# Fitting a helical minibinder to an AbrB/MazE/SpoVT domain

A surface that sets greasy side chains beside hydroxyls and positive charges poses a chemical problem: a binder must cover the nonpolar patches without stranding polar groups away from water. Here that surface is formed mostly by strands and loops of an AbrB/MazE/SpoVT family DNA-binding domain-containing protein from Chitinophaga. Every structure and binding outcome below is computed, not measured.

Target sequence: MATSFKENLSSRTISPAGIITLPPTARQLLKFEKGQGKRVGFTVENDKVVIYPTPTDKRPSKDVSARGLMKLNQAAGAILKGGQKGAGKYEVKLDEKEGSVALYPHR

Starting binder, 76 residues: DLEDLFGEAEVSEEDTSELFRLFLLYFDEAGGDDAETRLRAARRAVRRFRRRGRRRLARRQGRFFLANIMYVIANQ

Co-folded model of the target and the binder:
């Protein structure tokens, strides 16, 4: 189907514990190798979480599985859950120029 | 419904992060990526975590973690 969720970046779910699945296109932009997980860096901003392909000493980092599973820290998870304690919804924006992936909470 | 699985149980962010770390370790070892492989790795992580001594708290923490993995599988 042309409208499958596997192709839709606009409505993704974060679990109460802060667990998300990065879609394949985001993993491709973040330089994942086929069949392998990797560690990514990220920043927590007032209205988004931005994920970068390379961890640095300047940023917190997290492991991501080969299938895109990751657990955000509490601060980042809170952004995507809209400040609520339950599950949340968010959208993914690919920044091809910067090679980064931005996650924006639904409001 | 998965919302009922999250109950009123109080859970630790630090313990959830440790469970997730163990889960990723076992998931990467398994080599598969289907739902059964994810659940198997999650259950293994919970079993390893429960050997830490605080069995009642660890059991509640483990159920919360498994519910989160099932939630992600169902909603990805």

The binder's helix 2 lies against target Leu69 and Lys71, while helix 4 meets the stretch from target Thr13 to Ile19. Each candidate is made from, and compared with, the best design so far, called the incumbent.

## 1. T16A

The T16A variant is predicted to leave this binder far less able to bind the target. Binder Thr16, in helix 2, packs against target Lys71; with alanine, no reliable complex emerges. Threonine's branched side chain may support the lysine in a way a lone methyl cannot.

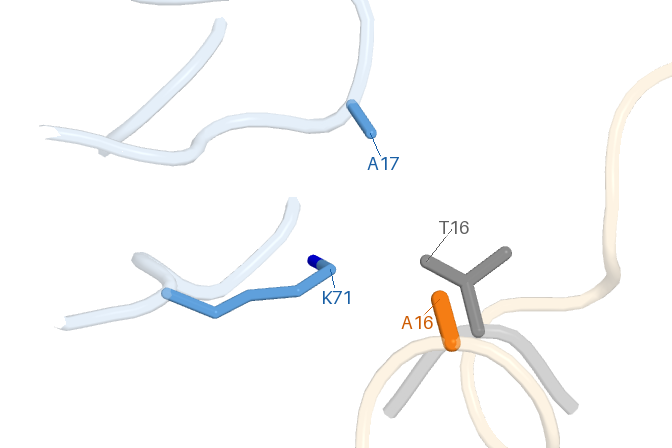
T16A near target Ala17 and Lys71, with the old side chain gray, the new one orange and target residues blue. Only one of the repeated predictions is pictured each time, with dashes for its possible hydrogen bonds; only those that persist from model to model count as bonds in the text.

## 2. F6L

In the F6L variant, the modelled interaction with the target is weakened. Binder Phe6, in helix 1, rests on target Pro16, and leucine keeps that contact. Aromatic faces stack well on proline rings, which may be what leucine lacks.

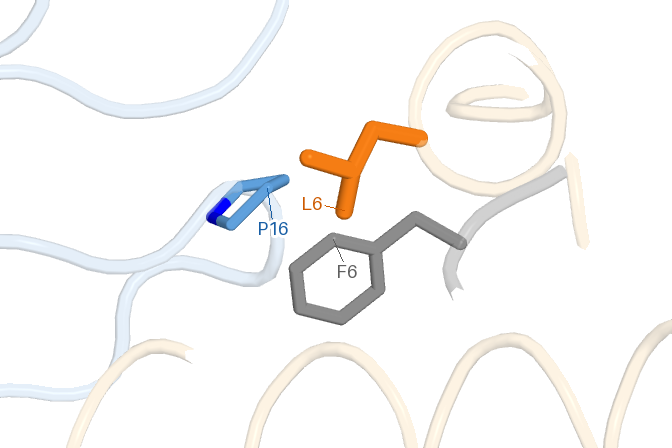
F6L beside target Pro16.

## 3. N68Q

Note on N68Q: predicted binding drops sharply. Binder Asn68, in helix 4, hydrogen-bonds to target Ser15 and the backbone of Ala17, and packs against both. Glutamine yields no dependable pose, suggesting that its extra methylene fits poorly here.

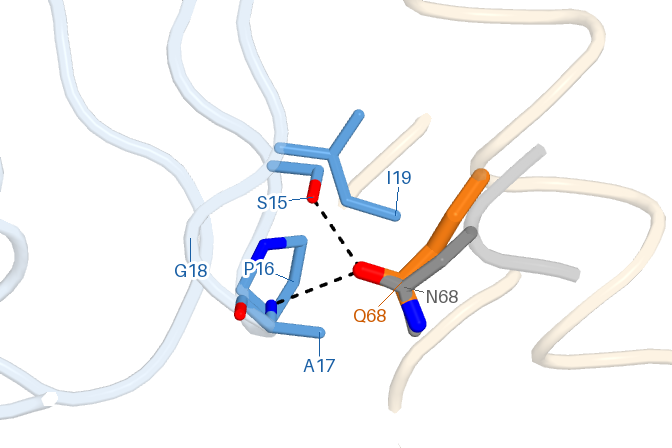
N68Q beside the target stretch from Ser15 to Ile19.

## 4. F27M

Taken alone, the F27M variant may well bind more tightly than the incumbent, the prediction suggests. Binder Phe27, in helix 2, packs on target Arg67 and Leu69, whereas methionine makes no lasting contact. The contacts do not explain the gain. F27M is carried forward.

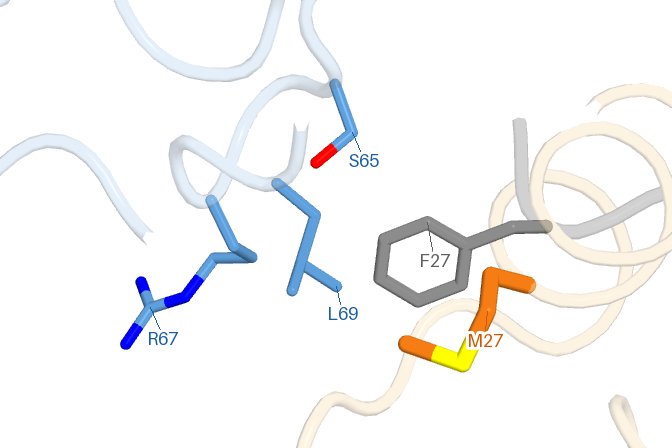
F27M near target Ser65, Arg67 and Leu69.

## 5. F20D

F20D is expected to leave the binder much less able to bind. Binder Phe20, in helix 2, nestles among target Ile19, Leu69, Met70 and Lys71. With aspartate, no convincing complex forms, probably because a short, charged group cannot replace a ring in this largely nonpolar patch.

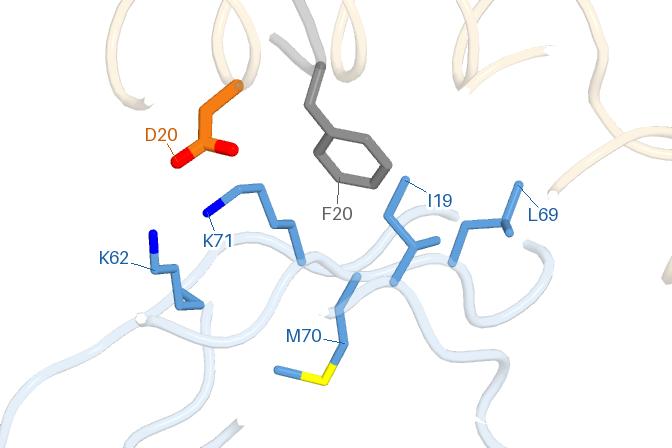
F20D, laid onto the earlier design's pose, near target Ile19, Leu69, Met70 and Lys71.

## 6. N68Q

With N68Q, now alongside binder Met27, the computed interaction is greatly weakened. Glutamine keeps the hydrogen bonds to target Ser15 and Ala17 but stops packing on Ser15. Binder Phe64 also loses target Ala17 and binder Asn75 loses target Thr13, although binder Gln76 gains target Thr21. The longer side chain seems to keep its bonds at the expense of helix 4's fit.

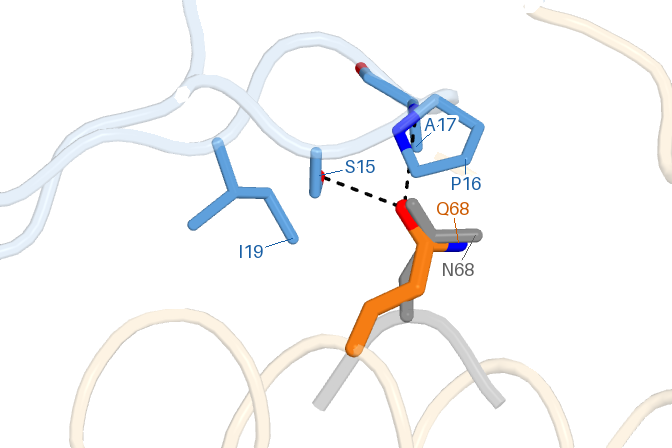
N68Q with target Ser15, Pro16, Ala17 and Ile19.

## 7. L24Q

Note on L24Q: predicted binding goes down. Binder Leu24, in helix 2, only grazes target Asp63, Ser65 and Leu69. Glutamine adds a hydrogen bond to the Asp63 backbone, but that may not repay the cost of drawing an amide out of water and giving up a nonpolar side chain.

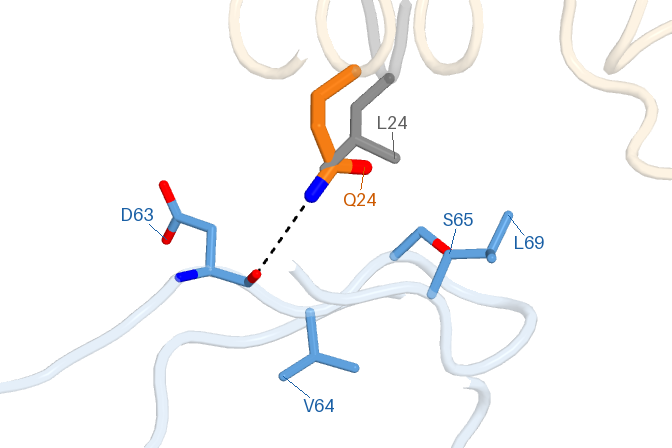
L24Q near target Asp63, Ser65 and Leu69.

## 8. Q76E

By itself, Q76E is predicted to bind about as tightly as the incumbent. Gln76, the binder's last residue, brushes target Arg12. Glutamate instead packs on target Thr21 and forms a salt bridge with Arg67, while binder Asp33 loses its own bridge to that arginine. One ion pair apparently replaces another, and the swap is not kept.

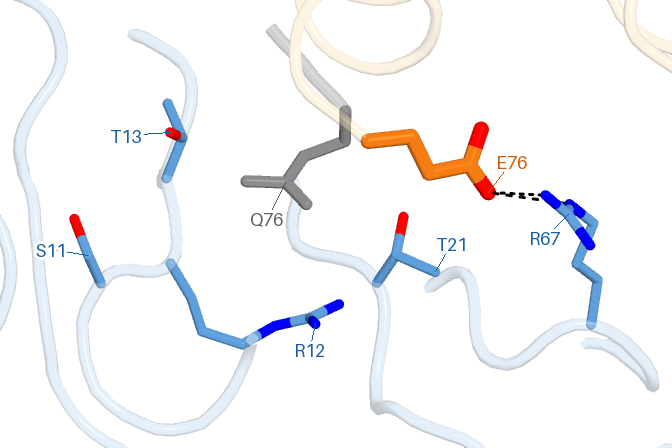
Q76E near target Arg12, Thr21 and Arg67.

## 9. L24Q + Q76E

The L24Q + Q76E variant is expected to leave the binder less able to bind. Binder Gln24 merely skims target Ser65 and Leu69, and binder Glu76 skims target Arg12 and Thr21. Binder Asp33 again loses its bridge to target Arg67, this time with no replacement. The result fits the separate tests, in which only L24Q is costly.

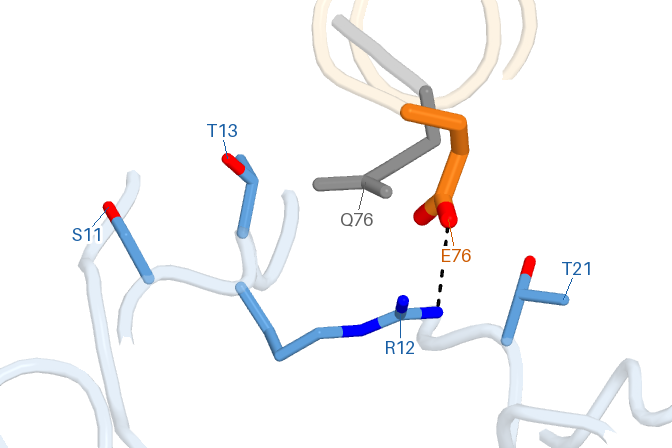
The Q76E swap near target Arg12 and Thr21.

## 10. M27F + R38V

In the M27F + R38V variant, the modelled interaction is strengthened. Restored binder Phe27 packs on target Ser65 and Arg67. In helix 3, binder Val38 packs on target Leu69, as Arg38 does in the incumbent. Binder Leu24 gains contact with target Ser65, and binder Val72 with target Ser15. Binder Asp33 trades its packing and salt bridge with target Arg67 for a backbone hydrogen bond.

Both swaps are carried forward. This design differs from the start only by R38V, so valine appears beneficial, perhaps because it suits the leucine and removes a positive charge near target Arg67.

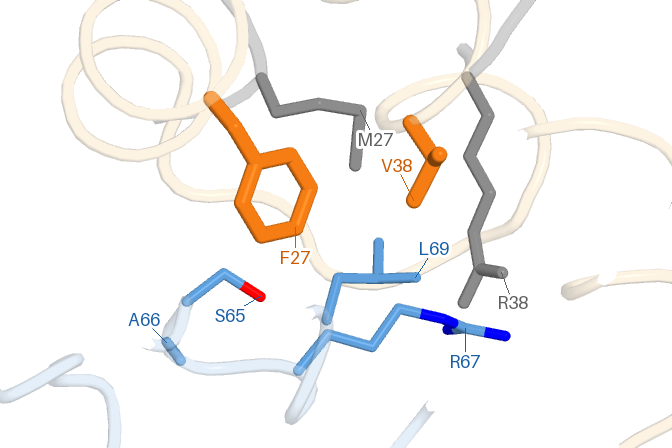
M27F + R38V near target Ser65, Arg67 and Leu69.

## 11. F64A + N68D

Note on F64A + N68D: computed binding falls steeply. In helix 4, binder Phe64 covers target Pro16 and Ala17, while binder Asn68 bonds to target Ser15 and Ala17. The variant finds no trustworthy pose. Alanine removes the ring and aspartate removes the amide's hydrogen-bond donor; either could be responsible.

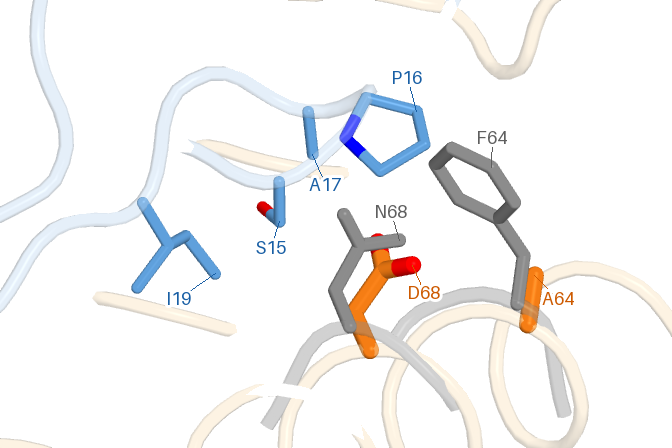
F64A + N68D, laid onto the earlier design's pose, near target Ser15, Pro16 and Ala17.

## 12. F23H + V72E

Together, F23H + V72E are predicted to make binding far looser than the incumbent's. Binder Phe23, in helix 2, packs on target Leu69, and binder Val72, in helix 4, on target Ser15, Ile19, Ile20 and Thr21. No clear binding mode survives. Both swaps put polar groups against nonpolar surface, a plausible cause, though their effects cannot be separated.

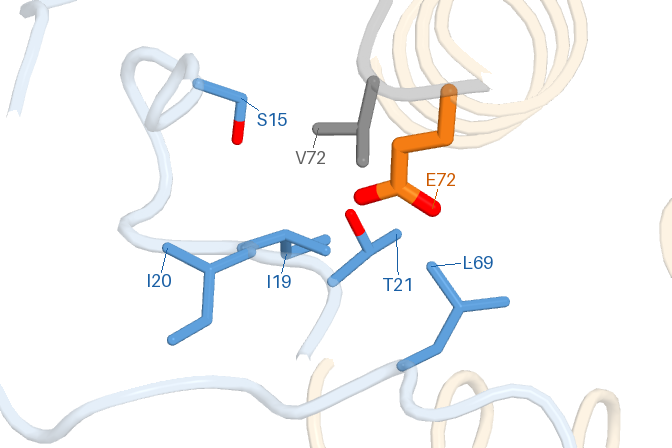
The V72E swap, laid onto the earlier design's pose, near target Ser15, Ile19, Ile20 and Thr21.

## 13. Q76E

On the Phe27 and Val38 background, Q76E is expected to leave the binder better able to bind. Binder Gln76 hydrogen-bonds to target Thr21; glutamate exchanges that for a salt bridge with target Arg67. Unlike in candidate 8, binder Asp33 has no bridge to lose, so the ion pair is probably a net gain. Q76E is carried forward.

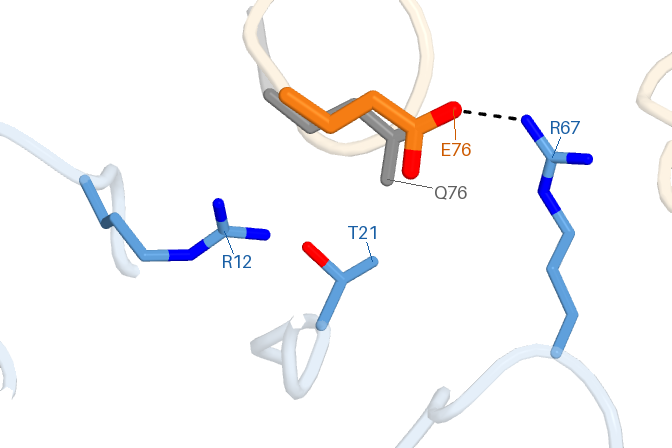
Q76E with target Arg12, Thr21 and Arg67.

## 14. L22T + E76Q

With L22T + E76Q, the predicted interaction is weakened. Binder position 22, in helix 2, makes no persistent target contact with either side chain. Binder Gln76 packs on target Thr21 but gives up the bridge to Arg67. Binder Glu13 also loses target Gln74, and binder Val72 loses target Ser15. Undoing the previous gain could account for the result, leaving L22T's effect unclear.

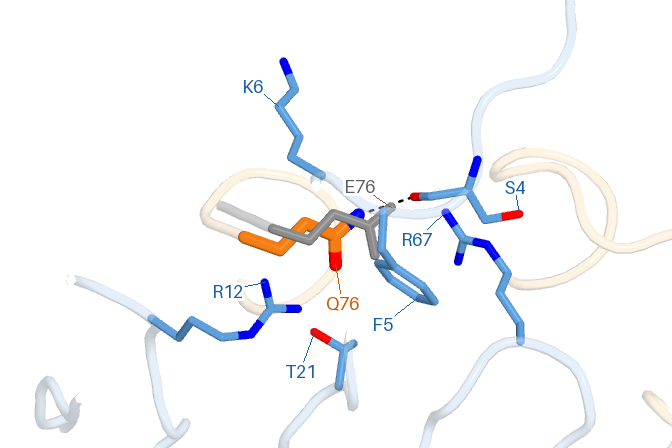
The E76Q swap near target Arg12, Thr21 and Arg67.

## 15. G62A + N68Q

Note on G62A + N68Q: modelled binding declines. Binder position 62, in helix 4, has no stable target contact before or after. Binder Gln68 retains asparagine's hydrogen bonds and also packs on target Pro16, while binder Glu76 gains a hydrogen bond to target Thr21. However, binder Phe64 loses target Ala17 and binder Tyr71 loses target Ser15, again suggesting a disturbed helix 4.

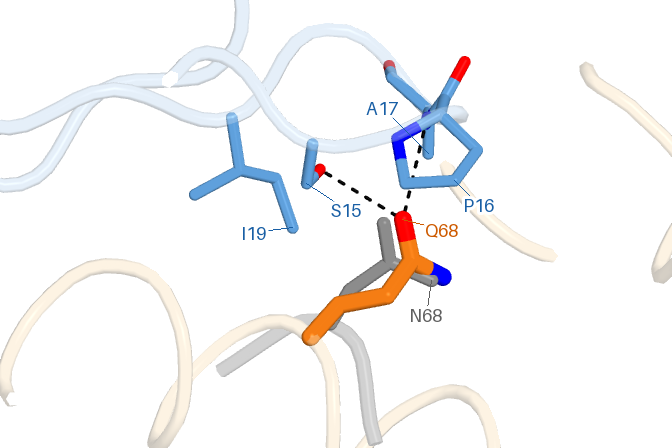
The N68Q swap near target Ser15, Pro16, Ala17 and Ile19.

## 16. N68Q

Taken alone, N68Q is predicted to bind far less tightly than the incumbent. No credible pose remains to replace binder Asn68's bonds to target Ser15 and Ala17. Candidate 15 fares less badly, so G62A may cushion the loss, perhaps by stabilizing the helix.

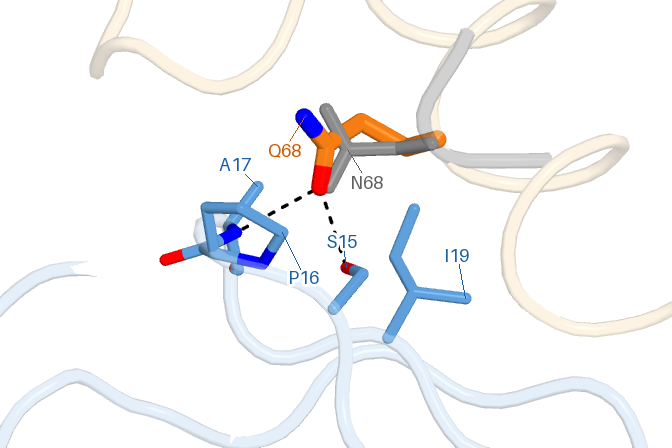
N68Q against target Ser15, Pro16, Ala17 and Ile19.

## What this target wants

The best design is candidate 13, which is the starting binder with R38V + Q76E. Its interface is modelled with confidence, and it is predicted to bind far better than the start.

Final binder: DLEDLFGEAEVSEEDTSELFRLFLLYFDEAGGDDAETVLRAARRAVRRFRRRGRRRLARRQGRFFLANIMYVIANE

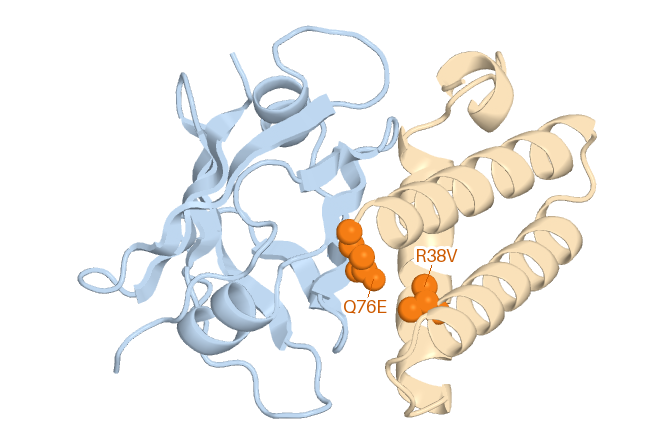
The final complex, with the target pale blue, the binder pale orange and side chains that differ from the start as orange spheres.

The predictions favor nonpolar cover for target Ile19 and Leu69, centered on binder Phe20, with Leu24 at the edge and valine rather than arginine at position 38. Binder Phe23, Phe64 and Val72 also pack against the target and seem worth keeping, though each is changed only as part of a pair. Target Pro16 prefers phenylalanine to leucine at binder position 6. Binder position 27 is less settled, since both methionine and phenylalanine appear in improved designs.

Polar partners appear to need the right size and placement. The models favor binder Asn68 against target Ser15 and Ala17, and binder Thr16 against target Lys71, which also pairs with binder Glu13 and Ser17. Glutamate at binder position 76 suits target Arg67, apparently when it displaces no existing salt bridge.

The predictions argue against putting charge into the nonpolar patch, trimming binder Thr16, lengthening binder Asn68, or trading binder Leu24 for an amide, even one that adds a hydrogen bond.